Design review of a minibinder against an Oceanospirillaceae HTH protein

The target is an HTH cro/C1-type domain-containing protein from Oceanospirillaceae, possibly a single domain of it.

Target sequence: MLVLDSNAGVGLLIEELYLKPTGMSASEAAELCKLPEDEFNAILRGELPMNHKRALSLSRGFNTHISFFQNYIPKETNE

Starting binder: LPPMTPWEKLLNALAEAYERNGRDLTLEALDEVFRSIPKEDLREMIEEKGPEKFILLNISHLAGPGISDEKRRRYYEIFLKVMRKAGLIPPNQ

A model of the two together, with the target as the first chain:
């Protein structure tokens, strides 16, 4: 379906719902979310897992419910 | 505070309805959310993504990667019904 991997899924959602509609660059979005640009880009590329700190930063920067990013925090470490 | 964009309005209204209903989406709740947003804004968002992608992005954003296939299909049909009722997509589309 649309999302099979939580890391890749959150990156897709950020790109499609927050960056493309506003024309915001990744650099501008990273600054808005108060995240290091390398970390933000790694999130976009699906290379970093979502965690509570990142979810908070993203929700505050994008002015949206933290529950959206919290949906993508891995629930288990028994991968 | 800066005014919310149409996407911010939609996404946040959906989240509030979802959480209020015990993390579930109903036809009545989605209908209420769509009526709270200017129709031209909804049309623009749907046109930008296409109706199928618009629906799937919203479901994934709202429910996350762990949503069951049964729930995802049910939510997809709820979106179609509400969008048709609101005149945002043609009948039988």
């Amino acid at each position: 379906m649309l999302v099979l991997d939580s890391n890749a899924g959150v990156g897709l959602l950020i790109e499609e719902l927050y960056l493309k509609p506003t024309g915001m660059s990744a650099s501008e979005a990273a600054e808005l979310c108060k995240l290091p640009e390398d970390e933000f880009n790694a999130i976009l590329r699906g290379e970093l897992p979502m965690n509570h700190k990142r979810a908070l930063s993203l929700s505050r920067g994008f002015n949206t419910h933290i529950s959206f990013f919290q949906n993508y925090i891995p629930k288990e470490t028994n991968e | 505070l800066p005014p919310m964009t149409p996407w911010e309005k939609l996404l946040n209204a959906l989240a509030e309805a979802y959480e209020r209903n015990g993390r579930d989406l109903t036809l009545e709740a989605l209908d209420e959310v769509f009526r709270s947003i200017p129709k031209e804004d909804l049309r623009e968002m749907i046109e930008e993504k296409g109706p199928e992608k618009f629906i799937l992005l919203n479901i994934s954003h709202l429910a996350g990667p762990g949503i069951s296939d049964e729930k995802r299909r049910r939510y997809y049909e709820i979106f179609l019904k509400v969008m048709r009722k609101a005149g945002l997509i043609p009948p039988n589309q």

Every structure and every change in binding described here is a computed prediction, not a measurement.

The first round changes the binder's Asn12 to Ser and Arg23 to Gln. The predicted effect on binding, judged against the starting design, is a reduction. Asn12, in helix 1, hydrogen bonds to the target's Thr64 and to the backbone of Asn63 and His65, while Arg23, in a loop, hydrogen bonds to the target's Asn71. Neither replacement holds a steady contact, probably because both are too short to reach these partners.

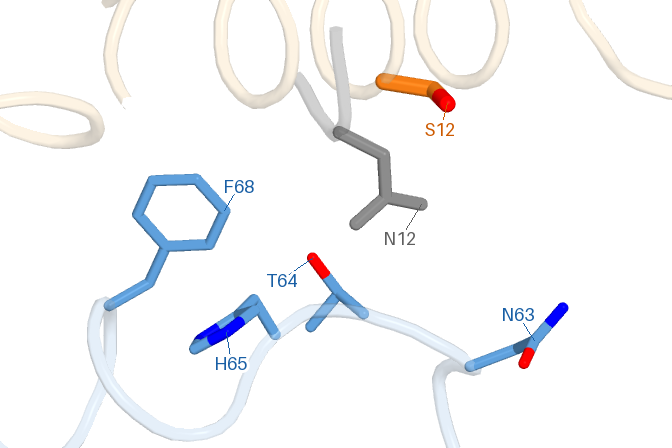
Binder Asn12 to Ser beside target Asn63, Thr64 and His65, with the old side chain gray, the new one orange and target residues blue. Throughout, dashed lines are the polar contacts of just the one model drawn; the text follows the consensus of the predictions, so the two can differ.

Round two changes Glu48 to Tyr, Leu57 to Tyr and Pro65 to Ile. The predicted interaction with the target suffers badly. Originally, Glu48 in helix 3 grazes the target's Lys20 and Pro21, Leu57 in helix 4 rests against its Leu2, Glu16 and Leu17, and the loop residue Pro65 lies on its Ser6 and Tyr72. The variant cannot be placed reliably, so crowding by Tyr57 is only one possible cause.

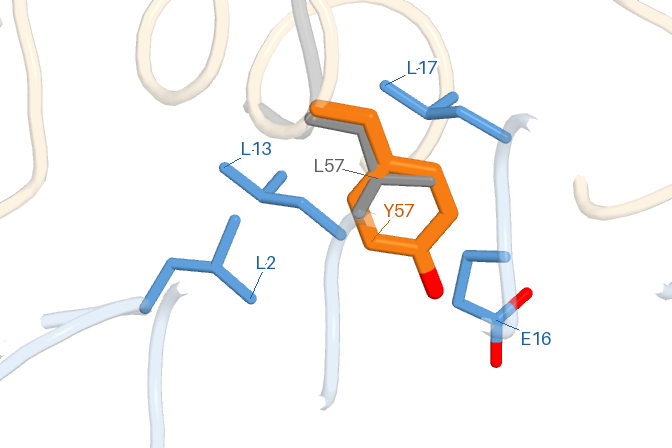
Binder Leu57 to Tyr near target Leu2, Leu13, Glu16 and Leu17, with the variant laid onto the earlier design's pose.

With Glu48 to Lys and His61 to Asn, predicted binding comes out weaker than for the running best, still the starting design. His61, in helix 4, nestles among the target's Leu13, Leu17, Tyr18 and Phe68 and hydrogen bonds to Tyr18. Asn61 gains a backbone hydrogen bond with the target's Asn71 but loses Tyr18 altogether, and Lys48 finds no lasting partner. A ring that can both pack and hydrogen bond seems better suited to this aromatic patch.

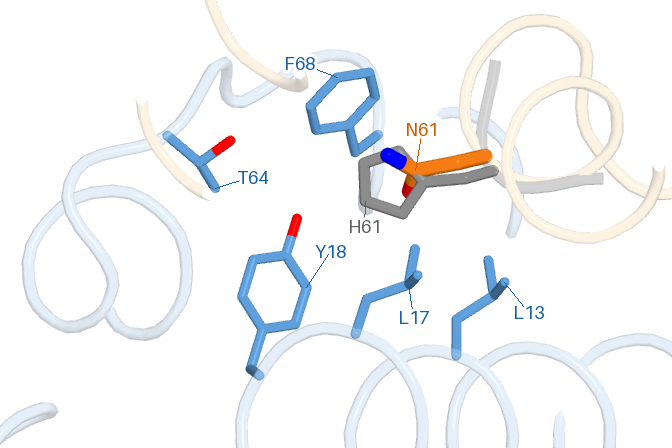
Binder His61 to Asn among target Leu13, Leu17, Tyr18 and Phe68.

Should Arg23 be changed to Leu and Leu62 to His, recognition of the target is expected to deteriorate. Leucine has no polar side-chain group to replace the arginine's hydrogen bond to the target's Asn71. Position 62, in helix 4, bonds to that same asparagine through the backbone, and this survives with histidine. The visible loss is therefore at 23, though His62 may carry a cost of its own.

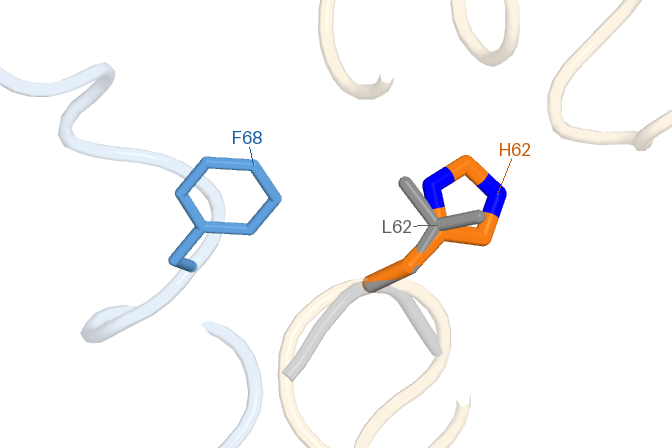
Binder Leu62 to His beside target Phe68.

Following Ala15 to Ser and Leu57 to Glu, the target is predicted to be bound far worse than by the running best. Ala15, in helix 1, sits against the target's His65 and Phe68, so both changes put polar groups where nonpolar ones were packed. No dependable bound structure emerges. Glu57 would plausibly be uncomfortable between the target's oily Leu17 and its similarly charged Glu16.

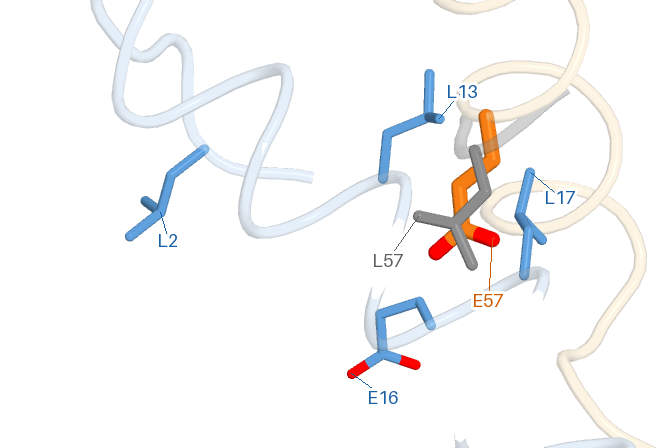
Binder Leu57 to Glu near target Leu2, Leu13, Glu16 and Leu17.

Round six changes Pro2 to Arg and Glu8 to Pro. The predicted effect on binding is an improvement, and this variant becomes the running best. In the binder's N-terminal loop, Pro2 has no regular contact, whereas Arg2 reaches the target's Met24. Pro8, early in helix 1, gives up the glutamate's faint touch on the target's Phe62 and Asn63. The binder's Thr5 also settles onto the target's Pro21 and Thr22, while Asn12 loses its bond to Thr64. The extra packing may explain the gain, but neither change can be credited alone.

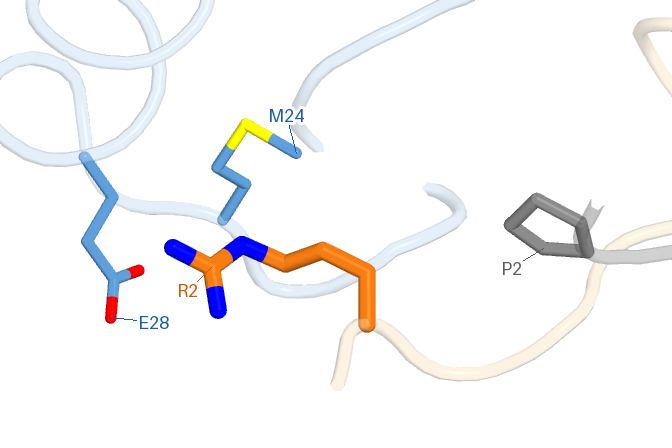
Binder Pro2 to Arg near target Met24 and Glu28, with the old binder laid onto the new pose.

Next come Leu57 to Gly and Asp69 to Glu. The modelled interaction suffers severely, and the variant has no trustworthy placement on the target. Asp69, in helix 5, has no steady contact to lose, and its replacement is conservative. Suspicion falls on Gly57, which removes the side chain covering the target's Glu16 and Leu17 and may also loosen helix 4.

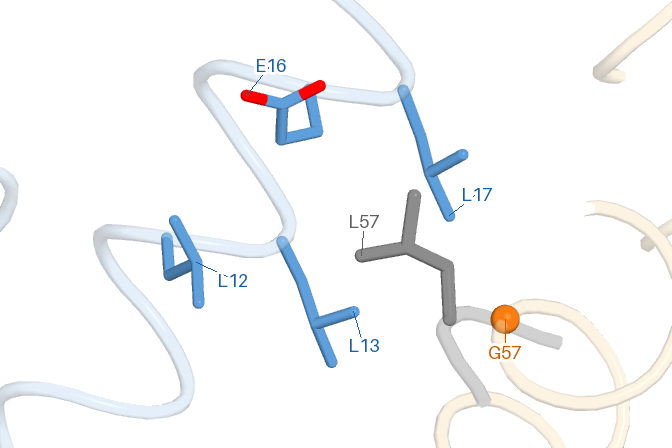
Binder Leu57 to Gly near target Leu12, Leu13, Glu16 and Leu17.

With Lys53 to Val and Arg72 to Met, computed binding comes out weaker than for the running best. Lys53, in helix 4, forms a salt bridge with the target's Glu16, although it also lies near the positive Lys20. Val53 merely brushes the target's Met1. In helix 5, Arg72 leans on the target's Leu2 and Val3, and Met72 lets go of them. Relief from the nearby like charge apparently does not repay these losses.

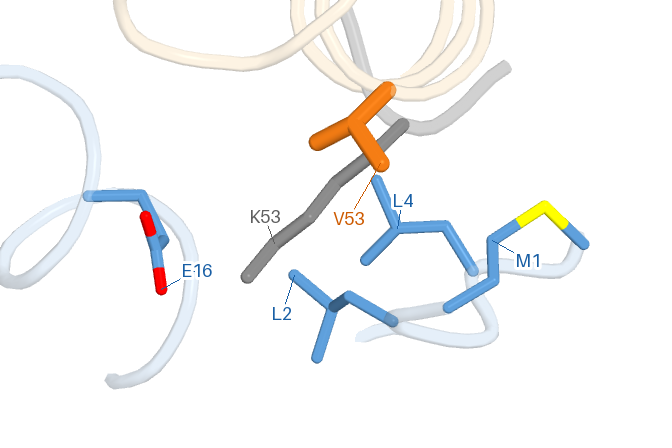
Binder Lys53 to Val near target Met1, Leu2, Leu4 and Glu16.

Should Ser60 be changed to Ala and Gly66 to Asp, recognition is predicted to improve, so both changes are carried forward. Position 60, in helix 4, keeps its backbone hydrogen bond with the target's Tyr72. The loop residue Gly66 has no steady partner, while Asp66 just reaches the target's Lys75. These small contact differences do not settle the cause, but alanine favors a helix and aspartate offers the lysine an opposite charge.

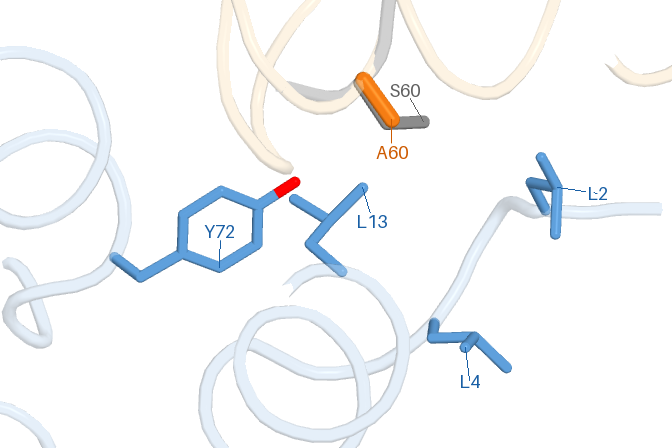
Binder Ser60 to Ala near target Leu2, Leu4, Leu13 and Tyr72.

Following Asp66 to Asn and Lys71 to Glu, the target is expected to be bound worse than by the running best. The neutral Asn66 leaves the target's Lys75 and only skims its Asn71. Binder position 71, in helix 5, stays free of steady contacts either way. The result fits a useful negative charge at 66, although the charge reversal at 71 could act indirectly.

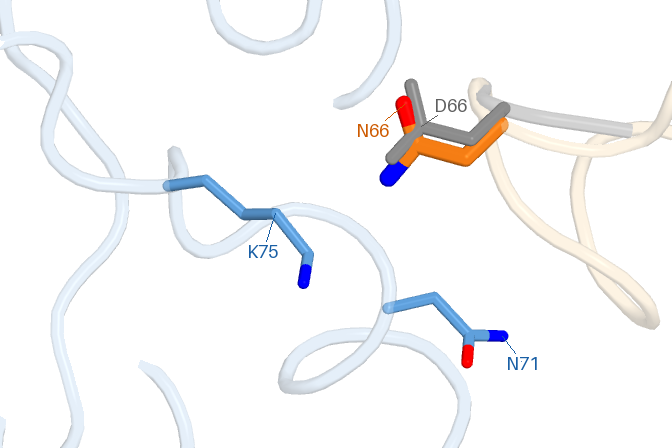
Binder Asp66 to Asn near target Asn71 and Lys75.

Round eleven changes Asn12 to Leu, Leu56 to Ser and Asp66 to Ser. The predicted effect is a reduction in binding. Leu12 still touches the target's Thr64, but lacks the amide that bonds to the backbone of Asn63 and His65. Ser56, in helix 4, stays against the target's Leu2 with less nonpolar surface, and Ser66 loses the target's Lys75. Any of these could outweigh the binder's new contact between Arg2 and target Thr22.

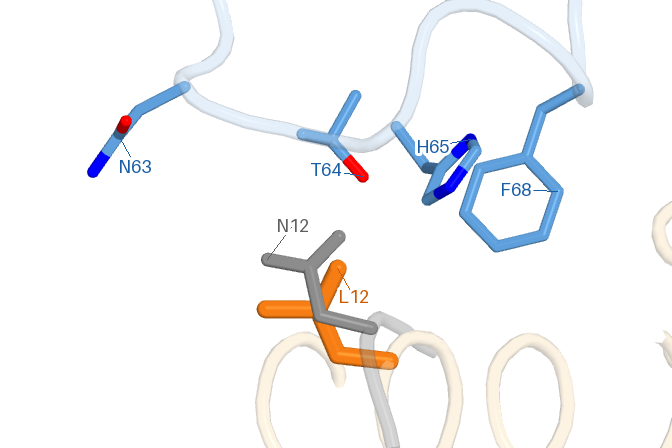
Binder Asn12 to Leu beside target Asn63, Thr64 and His65.

The next variant carries Glu19 to Ser, Arg23 to Gln and Leu62 to Asn. Its predicted interaction with the target suffers greatly. Ser19, in helix 1, drops a light touch on the target's His65 and Ser67. Gln23 and Asn62 each forfeit a hydrogen bond to the target's Asn71. The binder's Leu11 also parts from target Phe68, and Asn12 from Asn63 and Thr64, suggesting that the damage spreads along helix 1.

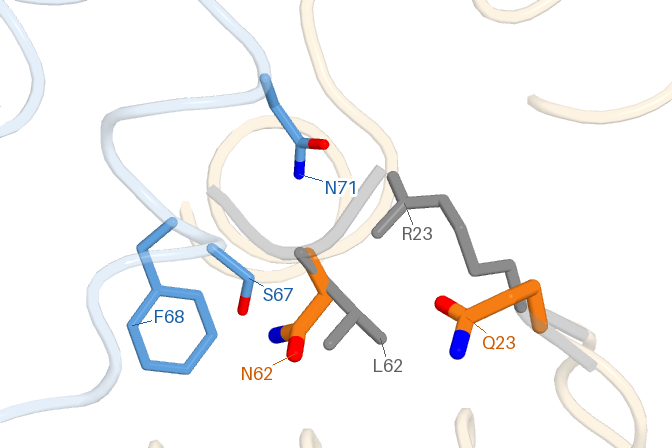
Binder Leu62 to Asn and Arg23 to Gln near target Ser67, Phe68 and Asn71.

With Leu56 to Ile and Ala60 to Leu, predicted binding comes out weaker than for the running best. Position 56 still meets the target's Leu2, and position 60 keeps its backbone bond with Tyr72, so the contacts offer no explanation. Leucine may be too bulky at 60, or the beta-branched isoleucine may sit less well in the helix.

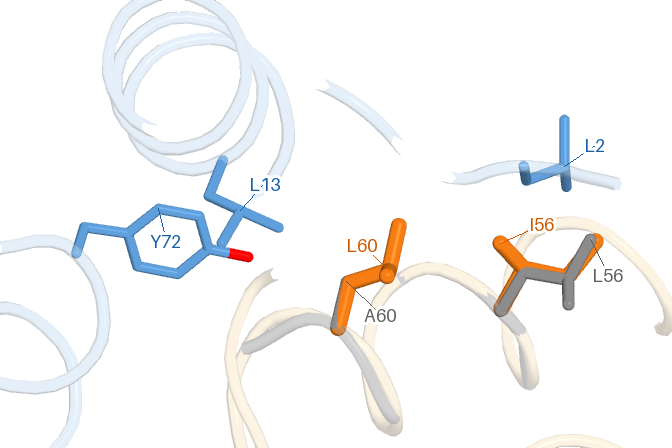
Binder Ala60 to Leu and Leu56 to Ile near target Leu2, Leu13 and Tyr72.

Should Leu11 be changed to Phe, Leu56 to Met and Leu57 to Val, recognition is expected to deteriorate. Phe11, in helix 1, meets the same target residues as the leucine: Leu17, Tyr18 and Phe68. Met56 leaves the target's Leu2, and the shorter Val57 retains only Leu17, losing Leu2 and Glu16. The binder's Asn12 also loses its hold on the target's loop from Asn63 to His65, perhaps because the larger ring next door shifts the helix.

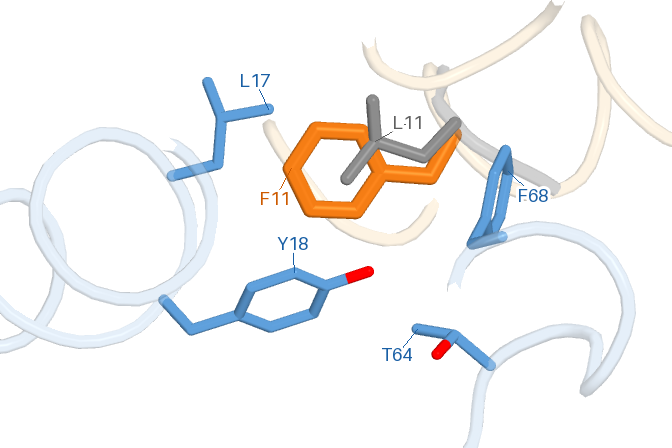
Binder Leu11 to Phe among target Leu17, Tyr18, Thr64 and Phe68.

Following Ala15 to Gln and Leu62 to Met, the target is predicted to be bound about as well as by the running best, which stays in place. Gln15 keeps the target's His65 but trades Phe68 for Ser67, and Met62 preserves the backbone bond with Asn71. Elsewhere, the binder's Asn12 and Glu19 gain hydrogen bonds to target Thr64 and Ser67, while Leu11 slips off Phe68 and His61 off Leu13. Polar gains and packing losses appear to cancel.

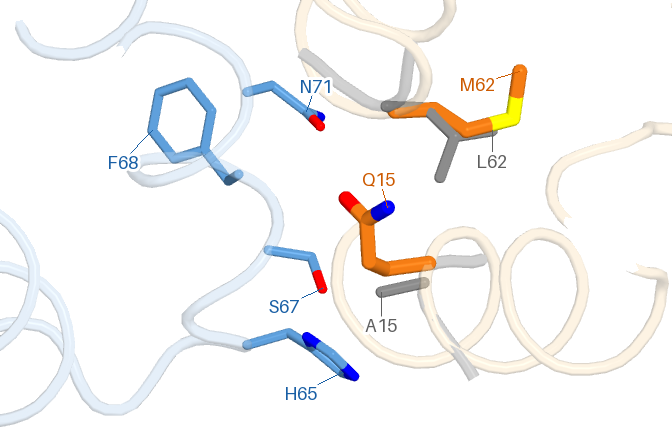
Binder Ala15 to Gln and Leu62 to Met near target His65, Ser67, Phe68 and Asn71.

Round sixteen changes Glu19 to Tyr and Pro65 to Lys. The predicted effect on binding is a large reduction. Locally, both seem to gain: Tyr19 packs against the target's Ser67 and hydrogen bonds to it, and Lys65 adds the target's Asp5 to Ser6 and Tyr72. However, the binder's Arg23 loses its bond to target Asn71. That loss, or a floppier loop without proline, may matter more than the added contacts.

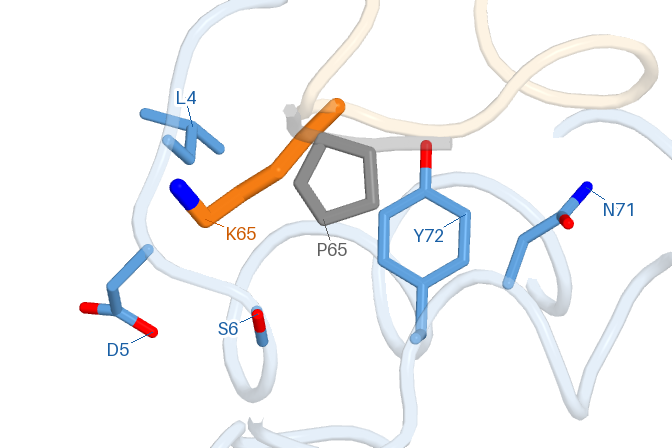
Binder Pro65 to Lys near target Asp5, Ser6, Asn71 and Tyr72.

The following variant carries Leu10 to Tyr, Ala15 to Met and Ala86 to Glu. Its predicted interaction benefits, and all three changes are kept. Met15 reaches the target's Ser67 while retaining both His65 and Phe68, as a long, flexible, nonpolar side chain might. The binder's Glu19 gains a hydrogen bond to target Ser67, Lys49 packs closer on Glu16, and Leu11 exchanges Leu17 for Thr64. Positions 10, in helix 1, and 86, in helix 5, have no steady target contact before or after. Met15 is the likeliest contributor, though it is never tried alone.

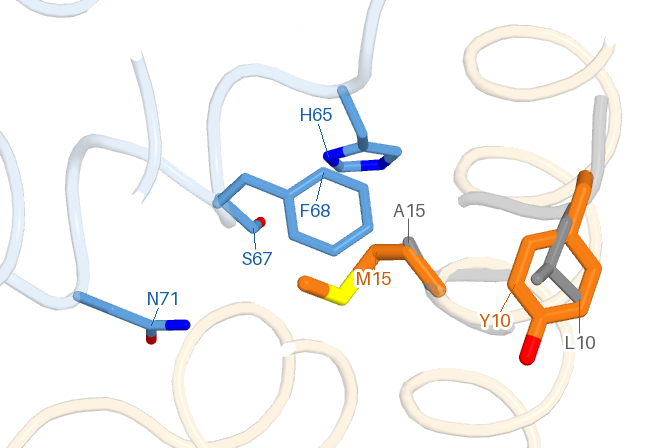
Binder Ala15 to Met and Leu10 to Tyr, with target His65, Ser67, Phe68 and Asn71.

This variant is the best overall, with a confidently modelled interface and far better predicted binding than the start. It carries Arg2, Pro8, Tyr10, Met15, Ala60, Asp66 and Glu86.

Final binder: LRPMTPWPKYLNALMEAYERNGRDLTLEALDEVFRSIPKEDLREMIEEKGPEKFILLNIAHLAGPDISDEKRRRYYEIFLKVMRKEGLIPPNQ

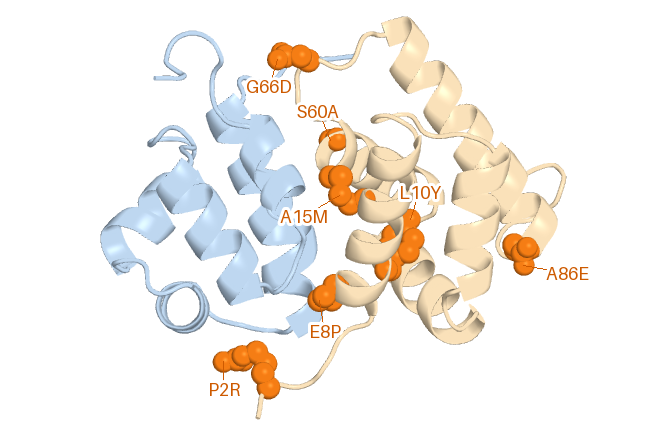
The final complex, with the target pale blue, the binder pale orange and side chains that differ from the start as orange spheres.

The predictions favor a binder that covers the target's Leu13, Leu17, Tyr18 and Phe68 with well-fitted side chains from helices 1 and 4. On the binder, that means Trp7, leucines at 11 and 57, methionine at 15, a small alanine at 60, and His61, which both packs and hydrogen bonds to Tyr18. Leucine at 56 and 62 and proline at 65 are also worth keeping, though methionine appears tolerable at 62.

Around this core, the predictions favor polar side chains with the right reach and charge: binder Asn12 for the target's Asn63 and His65 backbone, Glu19 for Ser67, Arg23 for Asn71, Lys49 and Lys53 for Glu16, and Asp66 for Lys75, now a salt bridge. They argue against making position 57 bulkier, smaller or charged, replacing Pro65, or giving up the hydrogen bonds of Asn12 and Arg23. Since every round combines changes, these preferences are inferences, firmest where several variants agree.